# A minibinder for the cyanophage baseplate Pam3 plug gp18 domain-containing protein

The target is the cyanophage baseplate Pam3 plug gp18 domain-containing protein from Gammaproteobacteria.

Target sequence: MKTIPLTRGLADFSFTSTLNNMLLRFNVRWLTRYSYFVVDIRDANNEPIAPGRGLHAGVDLLSGLNTSIGKIVLEGETPTLTNLGVTNNLIWYPND

Starting binder: NPFPVRKSDLPPGVVVLLMRVDGVENAFYFKKVSPETYRYAERVMAIFREKFPDGEYEIIVVPN

The two are predicted to dock like this:
Amino acid sequence: MKTIPLTRGLADFSFTSTLNNMLLRFNVRWLTRYSYFVVDIRDANNEPIAPGRGLHAGVDLLSGLNTSIGKIVLEGETPTLTNLGVTNNLIWYPND
Amino acid sequence: NPFPVRKSDLPPGVVVLLMRVDGVENAFYFKKVSPETYRYAERVMAIFREKFPDGEYEIIVVPN
Repeated sequence: MKTIPLTRGLADFSFTSTLNNMLLRFNVRWLTRYSYFVVDIRDANNEPIAPGRGLHAGVDLLSGLNTSIGKIVLEGETPTLTNLGVTNNLIWYPND
Repeated sequence: NPFPVRKSDLPPGVVVLLMRVDGVENAFYFKKVSPETYRYAERVMAIFREKFPDGEYEIIVVPN
């Protein structure tokens, strides 16, 4: 398993992570009205992989999808603007 | 260049924090090129260096 670093204090940010030589594009947005983050994941060609996924503790962002990436799980405390990547970690579990 | 990402592969008008942590290569994108955005990217980098001291880091500015 490997850590995907997250930054705290931003309501809207974008990053890429290269997992198994696949570049994945992440957009992370805080929904102030609903008090949770939404994550969009796209491939290197900006084609959707996992659009509109809620970021919740213990939940695989790729759950129910047929990908070759593995699992991407936020572990730790329920995420907020001030604790993201501090008391929780986004963890990549490769397939095999 | 310790990172495989090239400036020509990045969109214009961004400040990019490149990092390698746990063997994973990451790039954080900050909109709008400005001194304020660059300083913010530096603060984010400093926070990551504290959490992941063995990581590798570089900031790239891609002008508008």

Every structure and outcome here reflects a computational prediction of the interface, with nothing measured in a laboratory.

## Step 1: Alanine 27 to threonine

Changing the binder's alanine 27 to threonine is predicted to impair binding, so the starting design remains the parent. Both residues, in the binder's second strand, make the same backbone hydrogen bond with target Thr16. The contacts leave the decline unexplained.

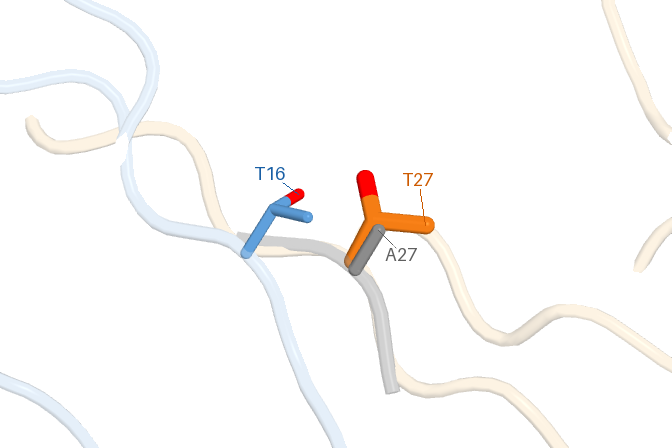
Alanine 27 to threonine beside target Thr16, with the old side chain gray, the new one orange and the target blue. Only one of the repeated predictions is pictured each time, with dashes for its possible hydrogen bonds; the text goes by what most predictions agree on, which may be fewer bonds.

## Step 2: Phenylalanine 28 to tyrosine

With phenylalanine 28 changed to tyrosine, the modelled interface improves, and this variant becomes the parent. The ring, on the second strand, still lies against target Thr7, Phe13 and Phe15, while packing against target Pro5 gives way to a hydrogen bond with its backbone. The added hydroxyl probably anchors the ring to the target's loop. Elsewhere, binder Val24 gains contact with target Trp92, and binder Tyr29 loses target Phe15.

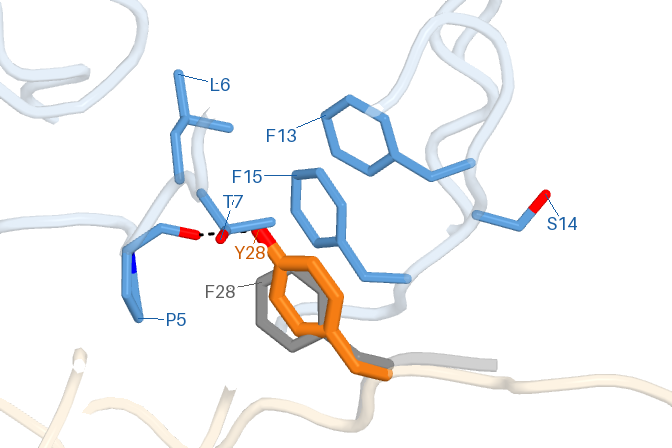
Phenylalanine 28 to tyrosine among target Pro5, Thr7, Phe13 and Phe15.

## Step 3: Tyrosine 28 to phenylalanine, lysine 51 to alanine

Returning tyrosine 28 to phenylalanine while changing lysine 51 to alanine is predicted to impair binding severely. The ring loses target Pro5 and Thr7. On the binder's helix, alanine cannot replace the lysine's hydrogen bonds to target Asn89 and the Gly85 backbone. Step 2 suggests that losing the hydroxyl contributes, though the two costs are not separated here.

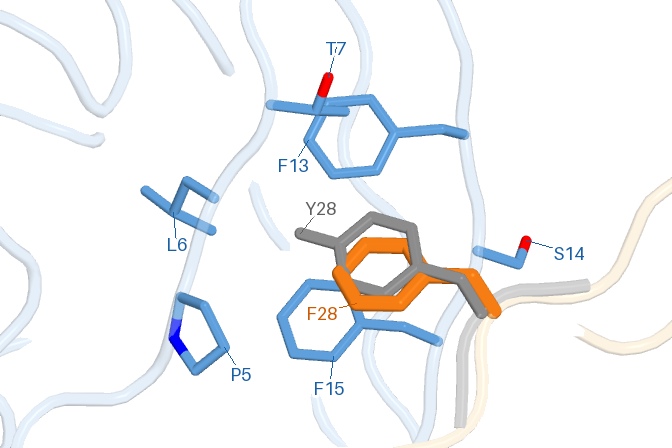
Tyrosine 28 to phenylalanine, with target Pro5, Thr7, Phe13 and Phe15.

## Step 4: Aspartate 22 to glycine, phenylalanine 48 to isoleucine

Aspartate 22 to glycine and phenylalanine 48 to isoleucine leave predicted binding about the same, and neither is kept. In a binder loop, glycine gives up hydrogen bonds to target Lys2 and Thr3. On the helix, isoleucine retains target Pro5 and Leu6 but loses Thr7. New contacts may compensate, including binder Val44 against target Thr7 and binder Ile47 against target Arg8.

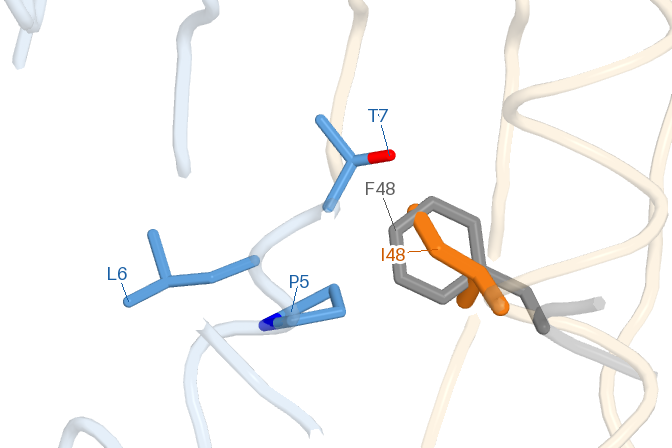
Phenylalanine 48 to isoleucine beside target Pro5, Leu6 and Thr7.

## Step 5: Asparagine 1 to glycine, asparagine 26 to threonine

Asparagine 1 to glycine and asparagine 26 to threonine are together predicted to improve binding, and both carry forward. Position 1 has no persistent target contact in either form. Binder Thr26 preserves the packing against target Pro5 and the hydrogen bond to Ser17, and adds contact with Phe15. Threonine suits strands and offers a methyl group beside its hydroxyl, a plausible benefit, but neither swap is tested alone.

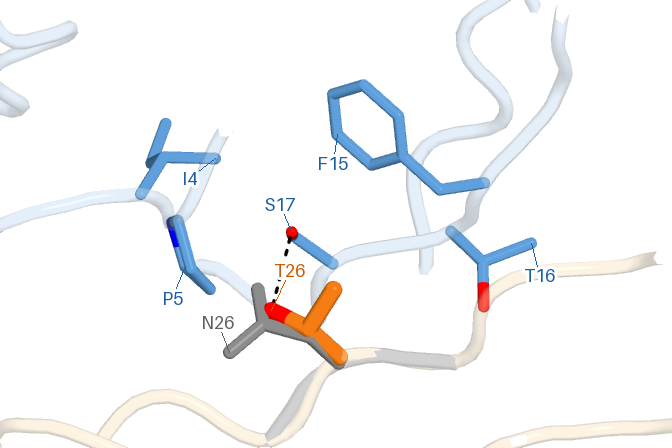
Asparagine 26 to threonine near target Pro5, Phe15 and Ser17.

## Step 6: Glutamate 25 to leucine, alanine 27 to proline

On changing glutamate 25 to leucine and alanine 27 to proline, the modelled interface deteriorates sharply. The binder can no longer be placed reliably. In the parent, these positions pair backbone to backbone with target Thr18 and Thr16, respectively. Proline lacks an amide hydrogen and restricts the backbone, so it probably disrupts this strand pairing.

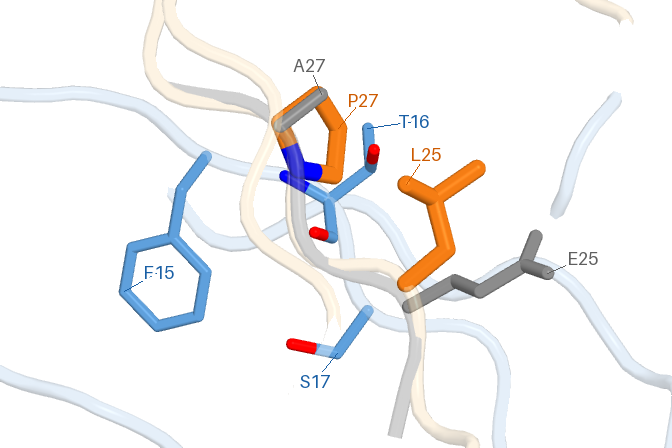
Alanine 27 to proline and glutamate 25 to leucine, superimposed on the parent's pose beside target Phe15, Thr16 and Ser17.

## Step 7: Aspartate 22 to methionine, tyrosine 29 to glycine

Combining aspartate 22 to methionine with tyrosine 29 to glycine impairs predicted binding. Methionine loses the aspartate's contacts with target Lys2 and Thr3. Glycine keeps the strand's hydrogen bond to target Ser14, but has no side chain to cover Thr16 and may loosen the strand. Binder Phe52 also loses target Thr3 and Pro5, so several losses could contribute.

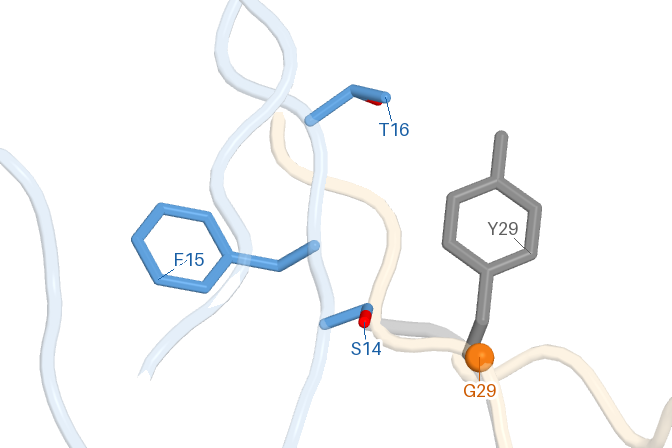
Tyrosine 29 to glycine opposite target Ser14, Phe15 and Thr16.

## Step 8: Glutamate 25 to leucine

Alone, glutamate 25 to leucine leaves the modelled interface essentially unchanged, and the parent stays. The bond to target Thr18 survives, as it needs only backbone atoms. This points to proline as the likely source of the decline in step 6.

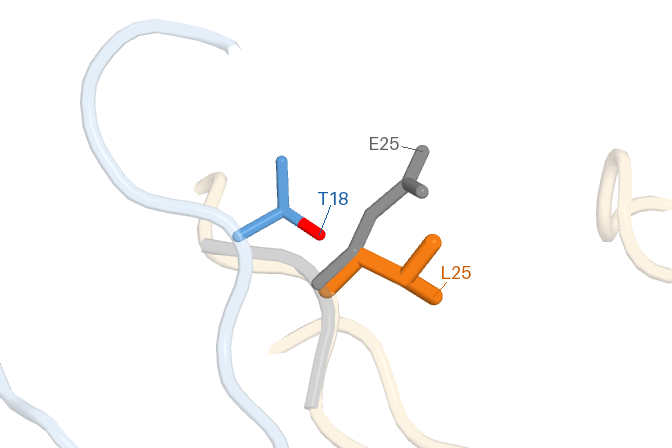
Glutamate 25 to leucine next to target Thr18.

## Step 9: Valine 21 to methionine, tyrosine 28 to isoleucine

Valine 21 to methionine with tyrosine 28 to isoleucine is predicted to impair binding greatly. On the first strand, methionine rests against target Pro5, which valine only grazes. Isoleucine, however, loses target Phe13 and the bond to Pro5, retaining just Phe15, while binder Phe48 loses target Leu6 and Thr7. A short, branched side chain seems unable to span the target's strand and loop as tyrosine does, although methionine may share the blame.

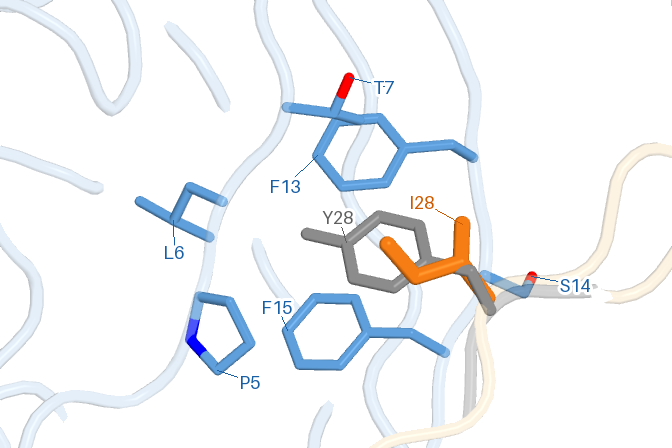
Tyrosine 28 to isoleucine among target Pro5, Thr7, Phe13 and Phe15.

## Step 10: Glutamate 25 to asparagine, phenylalanine 52 to histidine

After glutamate 25 to asparagine and phenylalanine 52 to histidine, predicted binding holds steady, and neither swap is retained. Asparagine maintains the pairing with target Thr18. In the loop after the helix, histidine merely brushes target Thr3, whereas phenylalanine lies against both Thr3 and Pro5. That packing appears to contribute little.

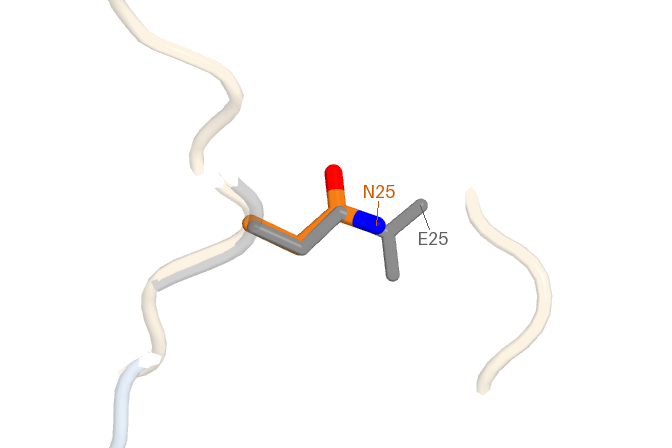
Glutamate 25 to asparagine, with no target residue near enough to show.

## Step 11: Methionine 19 to leucine, tyrosine 40 to leucine

With methionine 19 to leucine and tyrosine 40 to leucine, the modelled interface improves, and both swaps enter the parent. Binder Leu19, on the first strand, still meets target Pro5, and Leu40, on the helix, still meets target Leu10. Binder Tyr28 adds a hydrogen bond to the target's Thr7 backbone, binder Ile47 reaches target Arg8, and binder Phe52 loses Pro5. The leucines may help the binder settle against this loop, but their individual effects are unknown.

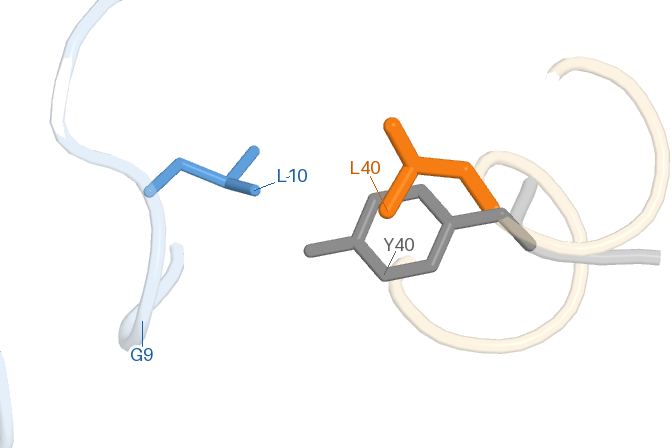
Tyrosine 40 to leucine beside target Gly9 and Leu10.

## Step 12: Alanine 27 to leucine

Alanine 27 to leucine makes little difference to predicted binding and is set aside. The backbone bond with target Thr16 persists, although binder Phe52 loses target Thr3. Since leucine fits, bulk alone is unlikely to explain the result with threonine in step 1.

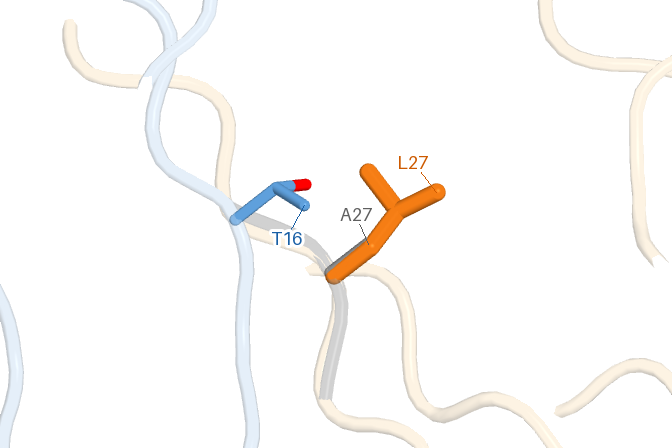
Alanine 27 to leucine opposite target Thr16.

## Step 13: Lysine 51 to glycine

Changing lysine 51 to glycine is predicted to be roughly neutral, and the parent keeps lysine. The hydrogen bonds to target Gly85 and Asn89 disappear, perhaps cheaply because water can replace them. This suggests that the lost tyrosine matters in step 3, although that step uses alanine at 51 and an earlier parent.

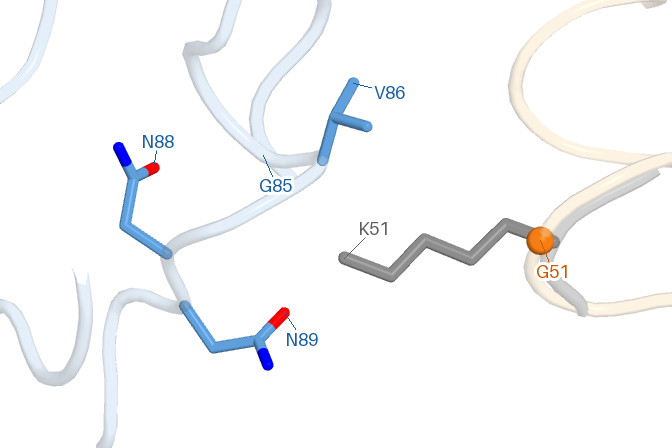
Lysine 51 to glycine near target Gly85 and Asn89.

## Step 14: Leucine 40 to glycine

Leucine 40 to glycine leaves the modelled interface about as good as before, and leucine stays. Contact with target Leu10 vanishes, so it appears dispensable and is unlikely by itself to explain the gain in step 11.

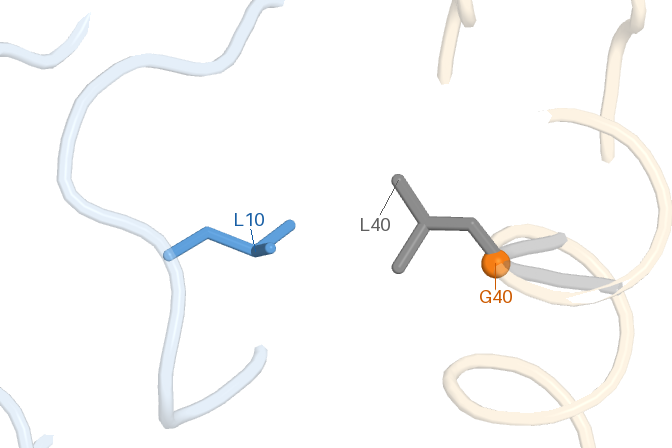
Leucine 40 to glycine beside target Leu10.

## Step 15: Glutamate 25 to leucine, isoleucine 47 to arginine

Pairing glutamate 25 to leucine with isoleucine 47 to arginine scarcely alters predicted binding, so the parent stands. Position 25 still pairs with target Thr18. From the helix, arginine keeps contact with target Arg8 and adds a hydrogen bond to its backbone, but brings two positive charges together. Binder Tyr28 also loses its bond to target Thr7, and these effects may cancel.

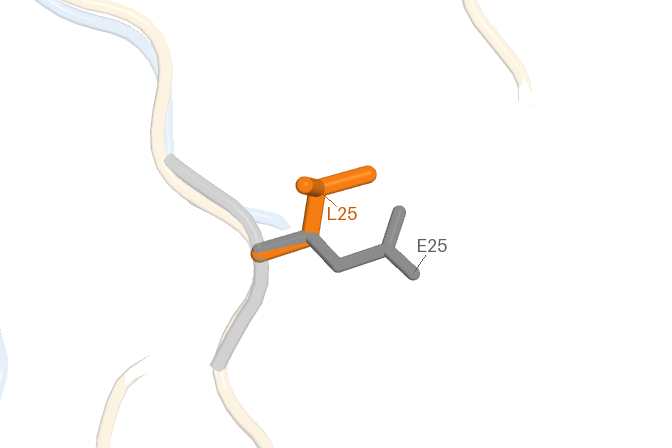
Glutamate 25 to leucine, with no target residue within drawing range.

## Step 16: Aspartate 22 to histidine, phenylalanine 48 to tyrosine

When aspartate 22 to histidine accompanies phenylalanine 48 to tyrosine, the modelled interface deteriorates markedly. Histidine loses target Lys2 and Thr3. Binder Tyr48 retains the ring's packing and bonds to the backbone of target Leu6 and Thr7, while binder Tyr28 loses its own bond to Thr7. The two hydroxyls may compete for this loop, though the swaps are not separated. Extra hydrogen bonds do not guarantee better predicted binding.

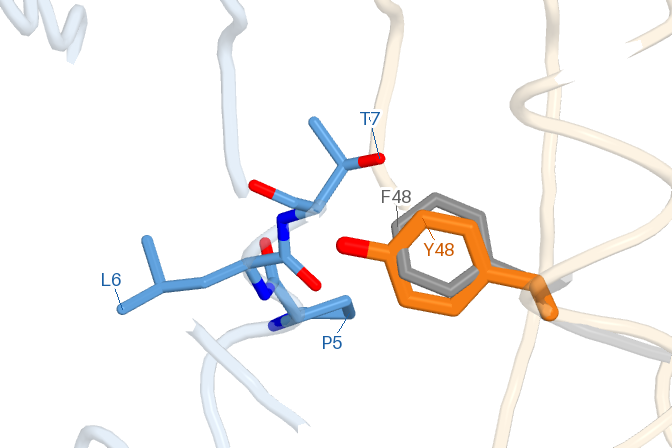
Phenylalanine 48 to tyrosine against target Pro5, Leu6 and Thr7.

## Step 17: Tyrosine 28 to isoleucine, phenylalanine 52 to isoleucine

Tyrosine 28 to isoleucine and phenylalanine 52 to isoleucine are predicted to impair binding substantially. Position 28 keeps only target Phe15, losing both hydrogen bonds and its packing against Thr7 and Phe13. Position 52 loses target Thr3. Given the tolerance at 52 in step 10 and the similar decline in step 9, the missing tyrosine is the likelier cause.

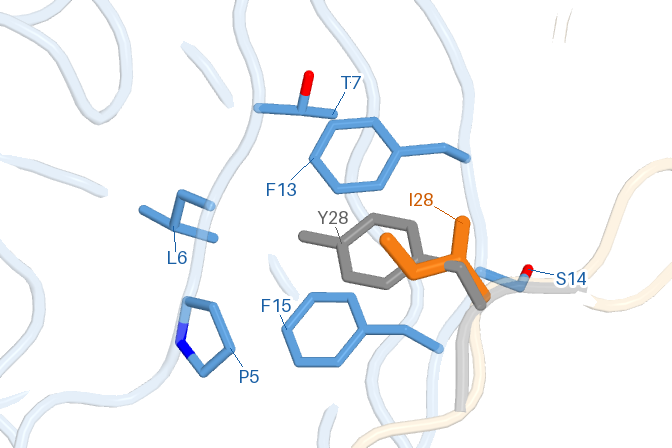
Tyrosine 28 to isoleucine, shown with target Pro5, Thr7, Phe13 and Phe15.

## The final design

The best design is the parent from step 11, whose interface is modelled with confidence and is far better than the starting one. It carries asparagine 1 to glycine, methionine 19 to leucine, asparagine 26 to threonine, phenylalanine 28 to tyrosine and tyrosine 40 to leucine.

Final binder: GPFPVRKSDLPPGVVVLLLRVDGVETAYYFKKVSPETYRLAERVMAIFREKFPDGEYEIIVVPN

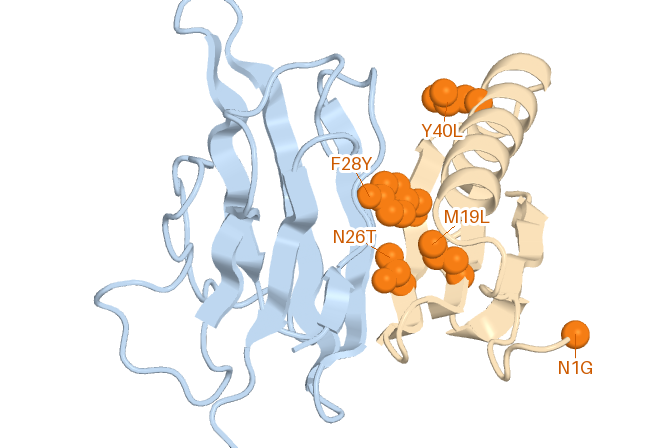
The final complex, with the target pale blue, the binder pale orange and side chains that differ from the start as orange spheres.

## What this target wants

The predictions favor a binder strand whose positions 25, 27 and 29 pair with the backbone of target Thr18, Thr16 and Ser14. The clearest side-chain preference is tyrosine at 28, with its ring against target Phe13 and Phe15 and hydrogen bonds to the backbone of Pro5 and Thr7. Paired swaps give more tentative support to binder Leu19 and Phe48 for nonpolar packing around target Pro5, binder Thr26 and Asp22 for short polar contacts, and binder Tyr29 for covering target Thr16.

The binder's side chains at 25, 40, 47, 51 and 52 appear more forgiving. The predictions disfavor replacing Tyr28, placing threonine or proline at 27, and combining a larger residue at 22 with either glycine at 29 or tyrosine at 48.